Redesigning a nanobody against vitellogenin-6

Vitellogenin-6 (vit-6) is a yolk protein precursor from the nematode Caenorhabditis elegans. The target sequence, which may cover just one domain, was: ANCVVKSTKINTFDQVAYRNQFTPCYSVLAKDCGSEKSEPRFVVLMKKINEKKEWKNVKVVYGENEIEMYKTEEGLICRVNGEEIEYQPESEIEKKQYNIIWLNKNTLKFDSDDVTVQFDGVNARIHLSALYRNQQCGLCGHYDNEKETEFYDAENQENTIPKFAKSYLYKDSKCN

The site consisted of several strands and neighboring loops, one of them rich in glutamate. The binder was a 124-residue nanobody that started as: QVQLVESGGGLVQPGGSLRLSCAASGFRFSSYAMNWVRQPPGKGLEWVSGISKSGDETTYADSVEGRFTIIRDNDKKMVYLQMTSLKTEDTAVYYCARDRYYDFETGYYAMDVEGQGTQVTVSS

Modelled complex:
């Protein structure tokens, strides 16, 4: 299942489309929301970084790793735990629990067994393993093959789209 | 370098069966969904079937559903197409292709067709 996130439109894992405007604060696009109160295996976040251009910053928290992808005037940048990764043509060499793949100079892919994120600086496509059916939450919906529950918030309450979207703002000291 | 090598084609009578194979190298195979596409004589490419990177989701064109089965083996870097109940309309060159990236403008995946394909001919 795929969630497609464009500048002002989100098409969820269950094929429900709605309008959303990003802010300079991170919002949760997709998150491991399993039944246990353990650390989520992944969190995919997105924020706006430029008012005049539709540029975004995507952050993937995967285990103990933090992968940040964003566009600059010089091109698309990827940082892993703060360290910039340079453009490299794709290699057949397998990496550990996840891989960062440059699909071209303007498109990055974070790849893992749990979640895949394609990002071009403006738009994102998120794909989840079938193992996360009924165990995912965020602006990309619940991945439960039910369109009527798509906008239930993080506490599983039915909401209007604006309240649903606000419930997935990522809380940090400067954004709430 | 990226290579996709198709094999297993041949001449078969209507109602027959074939199993096509695709050997992949030069890229991280387990990171990509894979597809079979075909080119009938005198026509353009036609999508046949697709399989997710883990193999847990499969899709088929209406014309082949129920007759063809797509399978992958990530350890061996192989994709297969098991074809049964073949019809003369299935005559084509068959290629495997990876889904390289989602194109946000068109809404379609950009697929890489790299190999020479394998000819399937269904005739009496």
């Amino acid at each position: 299942a795929n969630c497609v996130v464009k500048s002002t439109k989100i098409n969820t894992f269950d094929q429900v489309a709605y309008r959303n405007q990003f802010t300079p604060c991170y919002s949760v696009l997709a998150k491991d929301c399993g039944s246990e109160k353990s650390e989520p295996r992944f969190v995919v976040l997105m924020k706006k970084i430029n008012e005049k251009k539709e540029w975004k910053n995507v952050k993937v928290v995967y285990g103990e790793n933090e992968i940040e992808m964003y566009k600059t005037e010089e091109g698309l940048i990827c940082r892993v735990n703060g360290e910039e990764i340079e453009y490299q043509p794709e290699s057949e060499i397998e990496k550990k629990q996840y891989n960062i793949i440059w699909l071209n100079k303007n498109t990055l892919k974070f790849d893992s067994d749990d979640v895949t994120v394609q990002f071009d600086g403006v738009n994102a496509r998120i794909h989840l393993s079938a193992l996360y059916r009924n165990q995912q939450c965020g602006l990309c919906g619940h991945y439960d093959n039910e369109k009527e529950t798509e906008f239930y918030d993080a506490e599983n309450q039915e909401n209007t789209i604006p309240k649903f979207a606000k419930s997935y703002l990522y809380k940090d000291s400067k954004c709430n | 370098q990226v290579q996709l090598v198709e094999s297993g084609g041949g001449l078969v009578q209507p109602g027959g069966s074939l199993r096509l194979s695709c050997a992949a190298s030069g890229f991280r195979f387990s990171s990509y969904a894979m597809n079979w596409v075909r080119q009938p004589p005198g026509k353009g490419l036609e999508w046949v079937s697709g399989i997710s990177k883990s193999g847990d989701e499969t899709t088929y064109a209406d014309s082949v559903e129920g007759r063809f089965t797509i399978i992958r083996d990530n350890d061996k870097k192989m994709v297969y197409l098991q074809m049964t109940s073949l019809k003369t309309e299935d005559t084509a060159v068959y290629y495997c292709a990876r889904d390289r990236y989602y194109d946000f403008e068109t809404g379609y995946y950009a697929m890489d067709v790299e190999g020479q394909g394998t000819q399937v001919t269904v005739s009496s």

Every structure and every effect on binding described here came from computation, not measurement. Residues are numbered sequentially along each chain, not by an antibody scheme.

In the starting model, the binder's F104 lay against target V4, D120, N123, A124 and R125, with binder Y102 and Y109 also resting on R125. Binder S31 and K53 engaged target D111, while binder Y32 and R98 held target E90. This design was the first lead, and each mutant was built from the current lead and compared with it.

S30N+Y32N+R100L+F104Y+Y109E was predicted to be a wash, so the starting design stayed. Binder Y104 kept the phenylalanine's packing and added hydrogen bonds to the target backbone at Q118, N123 and R125. Binder E109 formed a salt bridge with target R125, replacing the tyrosine's contacts with target N2 and R125. Meanwhile, binder N32 gave up the aromatic ring's hold on target E90 and L103, L100 lost a hydrogen bond to the target's L103 backbone, and N30 found no lasting partner. Gains and losses may have cancelled.

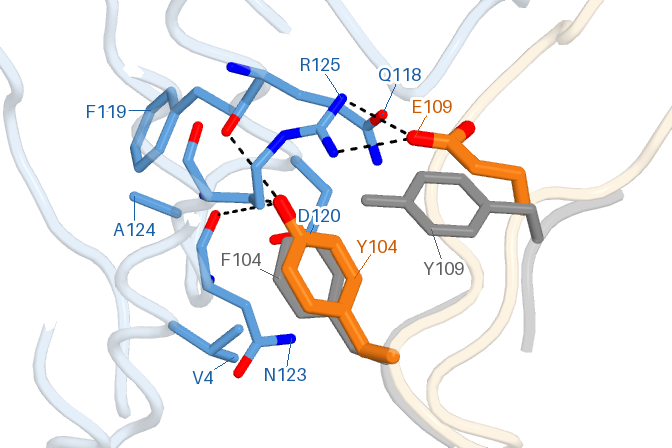
F104Y and Y109E near target V4, Q118, N123 and R125, with old side chains in gray, new ones in orange and target residues in blue. Dashes in these pictures mark polar contacts in a single prediction; the text follows the consensus of the predictions, so the two can differ.

A110G, in the binder's long third loop, disfavored binding in the prediction and was dropped. Neither alanine nor glycine made consistent contact with the target, yet the backbone hydrogen bond from binder G26 to target E92 disappeared. Glycine may have loosened the loop, though the contacts do not establish a cause.

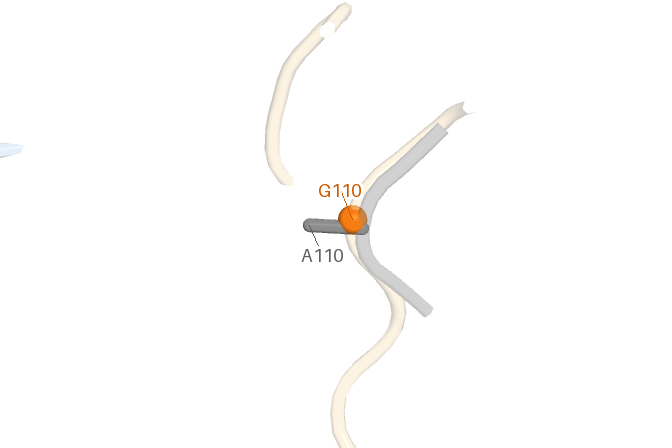
A110G, with no target residue close enough to be drawn.

Against the target, the G26K+F27K+Y32W+F104N form performed far worse in the model than the current lead and was discarded. It could not be placed reliably, so there were no new contacts to read. In the lead, binder G26 had bonded to target E92, F27 had grazed the same loop, and Y32 and F104 had supplied aromatic packing. A small, polar asparagine seems a poor substitute for the ring at 104, but any of the four replacements could have contributed.

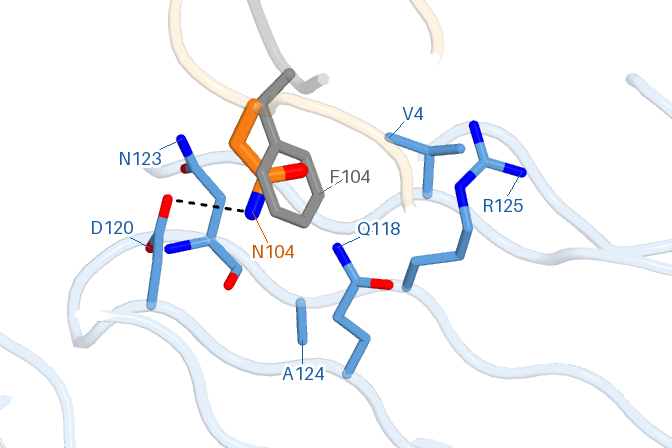
F104N among target V4, D120, N123, A124 and R125.

E57S+D99E+A110G: predicted binding deteriorated versus the current lead, which stayed. Binder S57 lost the glutamate's hydrogen bond to the backbone of target A1, while positions 99 and 110 had no stable contact before or after. Since A110G had been harmful alone, it was the natural suspect.

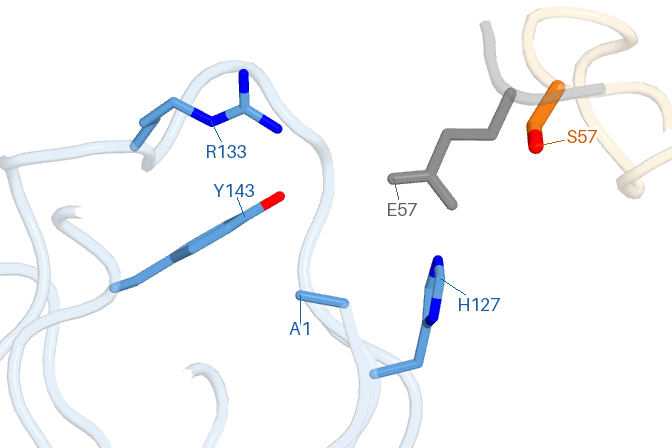
E57S with target A1, H127, R133 and Y143.

With R28T+S30R+E57D+D99E+Y108T, interaction with the target was predicted to be favored, and this mutant became the current lead. Binder R28 had leaned on target E94 and N99, whereas the shorter threonine hydrogen-bonded to the backbone of target S91 and I93. Binder S30 had only brushed target E94, but arginine reached the backbone of target I93 and E94 and lay against K95. Binder D57 lost the bond to target A1, and positions 99 and 108 remained without steady partners. A better grip on the acidic loop is the likeliest explanation, although no replacement was tested alone.

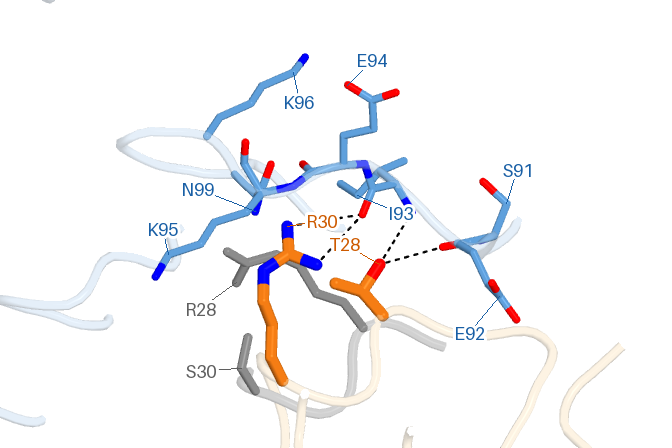
R28T and S30R beside target S91, I93, E94, K95 and N99.

With D57S+R100Y engineered into the binder, the target was expected to find it an essentially unchanged partner, and the lead was kept. Binder position 57 had no lasting contact either way. Binder Y100 only grazed target L103, where arginine had bonded to the backbone, suggesting that this bond was dispensable.

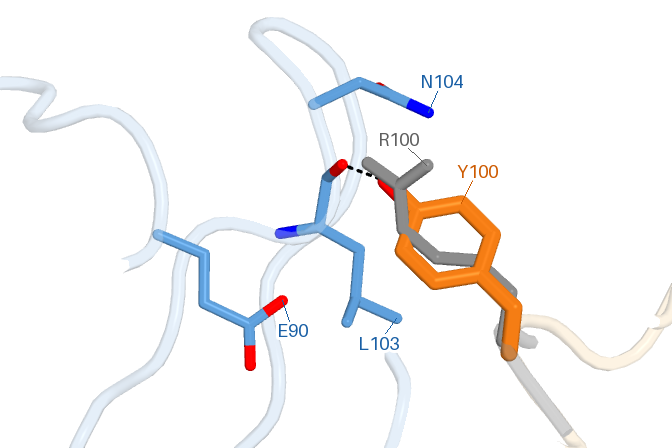
R100Y near target E90, L103 and N104.

D57S+R100W was predicted to be a setback and was not kept. Tryptophan also made only glancing contact with target L103, but this time the binder shifted. Binder G26 and T28 lost their hydrogen bonds to the target's S91 to I93 stretch, and new contacts, including a salt bridge from binder R30 to target E94, apparently did not compensate. The previous mutant also carried D57S, so the difference pointed to tryptophan, whose larger ring may not have fitted the original arrangement.

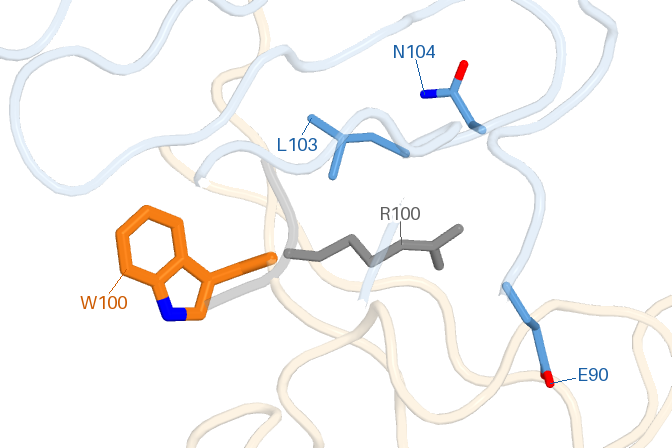
R100W near target E90, L103 and N104.

A33D+D56S+D57E+R100K, within the binding loops, slightly favored computed binding, and all four replacements entered the current lead. Binder D33 and S56 had no steady partners, E57 just reached target A130, and K100 traded the arginine's hydrogen bond for a light touch on target L103. These contacts did not explain the small gain.

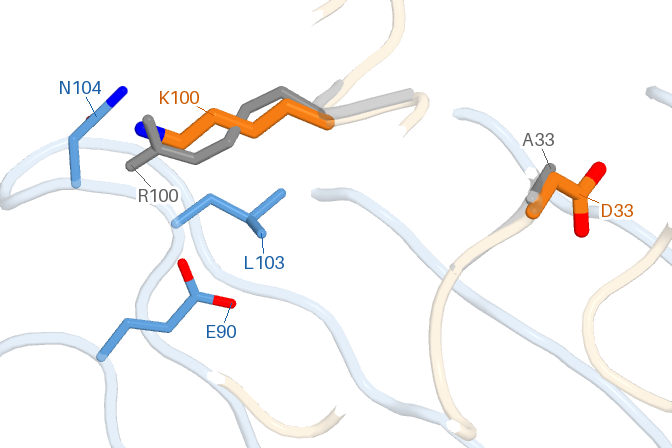
R100K and A33D with target E90, L103 and N104.

Against the target, the S31Y+F104I form was predicted to perform far worse than the current lead and was rejected. No trustworthy binding arrangement emerged. Binder S31 had sat closely against target D111, bonding to it and, through its own backbone, to target K109, so tyrosine may have been too large there. Isoleucine at binder position 104 remained hydrophobic but lacked the flat ring that had spread across target V4 and the N123 to R125 stretch. Either change, or both, could have been responsible.

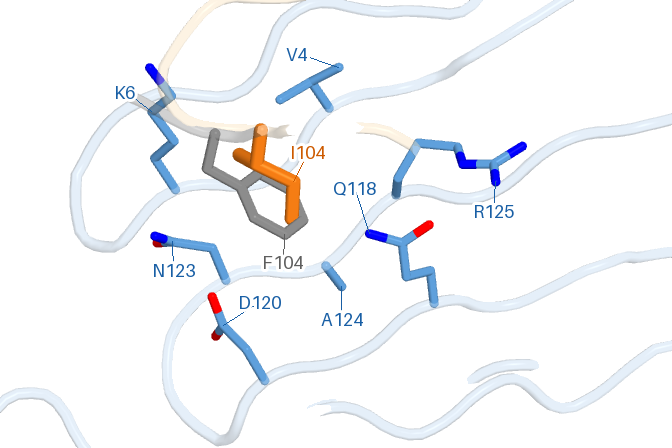
F104I among target V4, K6, D120, N123, A124 and R125.

E57S+K100R: modelled binding held steady, and the current lead stayed. Binder R100 recovered the hydrogen bond to the backbone of target L103, while S57 lost the faint contact with target A130. Once again, the bond to L103 seemed to count for little.

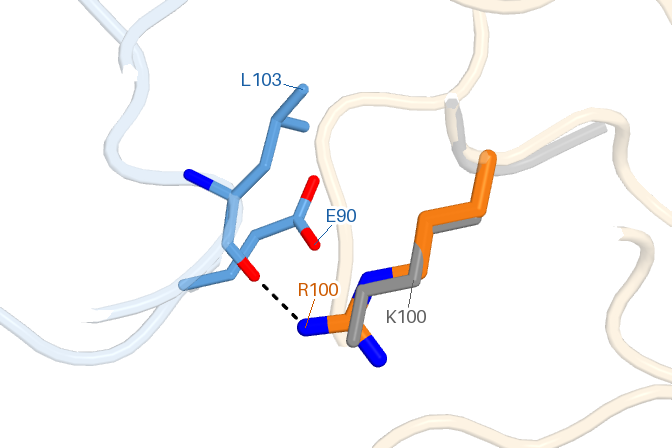
K100R beside target E90 and L103.

With T28I, computed interaction with the target was favored, making this mutant the current lead. The binder's threonine had bonded to the backbone of target S91 and I93. Isoleucine instead nestled against target E92, I93, E94, N99 and I101. Binder R30 also gained a salt bridge with target E94, although it left target K95, and binder F27 and Y32 eased off target E90. As the only replacement, T28I earned the credit, probably because covering the target's isoleucines and the carbon portions of nearby side chains was worth more than the hydrogen bonds.

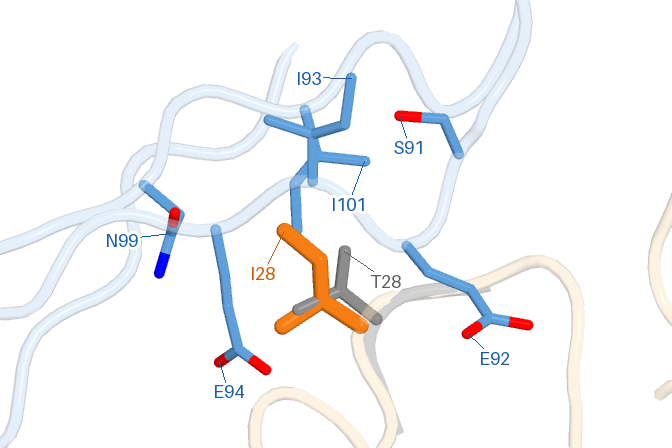
T28I with target S91, E92, I93, E94, N99 and I101.

Once G26H+Y109Q was built in, the target was predicted to find the binder neither a tighter nor a looser partner, so the lead remained. Binder H26 kept the bond to target E92, which used the binder's backbone and evidently did not require glycine. Binder Q109 only skimmed target R125, where tyrosine had rested against it, with no apparent net cost.

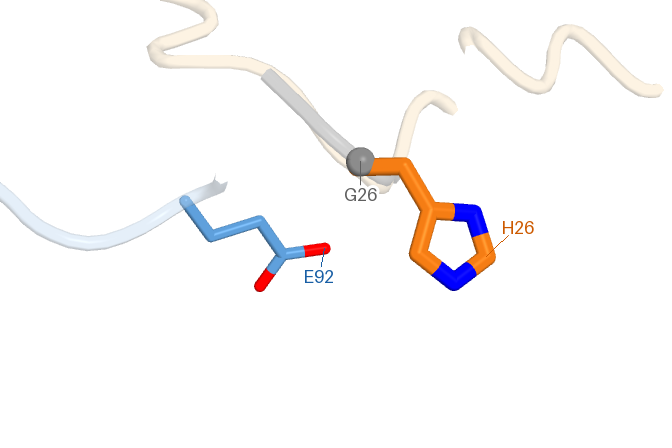
G26H beside target E92.

F27R+S56D+E57S was predicted to be a large setback and was discarded. Binder F27 had lightly touched target E90, S91 and E92, and arginine formed a salt bridge with E90. New hydrogen bonds appeared nearby, but binder G26 lost its bond to target E92, and I28 came away from target I93 and I101. Binder positions 56 and 57 had no steady contacts, and both substitutes had been tolerated earlier. Suspicion therefore fell on F27R, perhaps because phenylalanine supported the loop shape that presented I28.

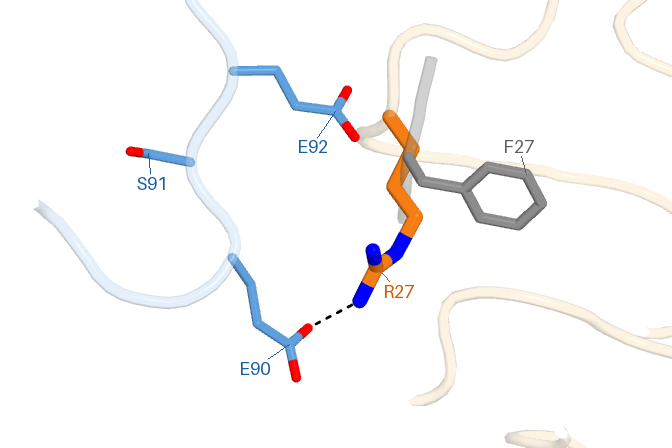
F27R near target E90, S91 and E92.

K100L, in the third binding loop, had a neutral influence on predicted binding and was not adopted. In the current lead, binder K100 had come to hydrogen-bond with the backbone of target L103, which leucine merely brushed. Binder I28 lost its contact with target I101, while binder F27 and Y32 settled against target E90 and binder R30 paired with target D113. The exchanges appeared to balance.

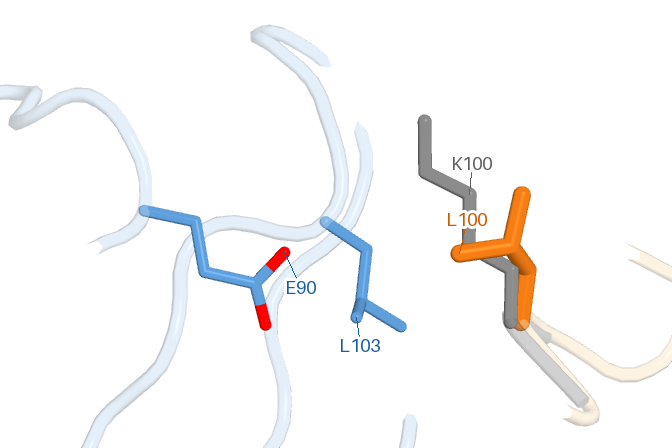
K100L beside target E90 and L103.

The best design was thus the lead established by T28I. Relative to the start it carried R28I+S30R+A33D+D56S+D99E+R100K+Y108T, and its predicted binding was far better, with a confidently modelled interface. Its sequence was: QVQLVESGGGLVQPGGSLRLSCAASGFIFRSYDMNWVRQPPGKGLEWVSGISKSGSETTYADSVEGRFTIIRDNDKKMVYLQMTSLKTEDTAVYYCAREKYYDFETGTYAMDVEGQGTQVTVSS

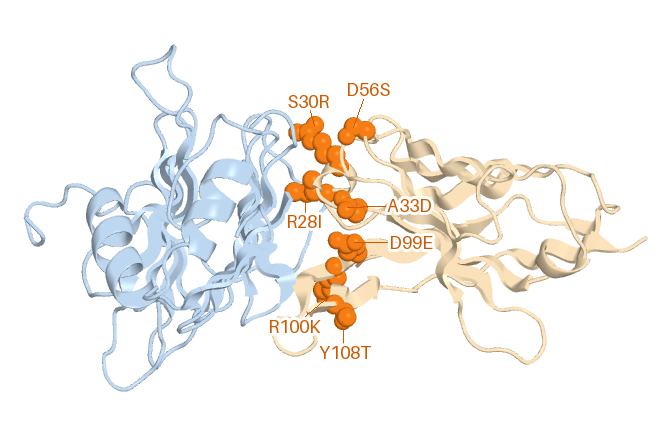
The final complex, with the target in pale blue, the binder in pale orange and side chains that differ from the start as orange spheres.

Overall, the predictions favored a binder that gripped the target's acidic loop while staying anchored on the strands. At the loop, that meant a branched hydrophobic residue at binder position 28 against target I93 and I101, with binder R30, K77 and R98 opposite target E94, E92 and E90, respectively. Every lead kept a small, polar S31 and a positive K53 at target D111, Y32 by target E90 and L103, and aromatic rings at 102 and 104 over target V4 and R125. Tyrosine also appeared acceptable at 104.

Binder positions 26, 57 and 109 looked more forgiving, and position 100 accepted arginine, lysine, leucine or tyrosine. The predictions argued against tryptophan at 100 and glycine at 110. With less certainty, since these came in combinations, they also argued against a positive residue in place of F27, a bulky one at 31 and a nonaromatic one at 104. Extra hydrogen bonds or salt bridges were no guarantee of a predicted gain when they came at the expense of packing.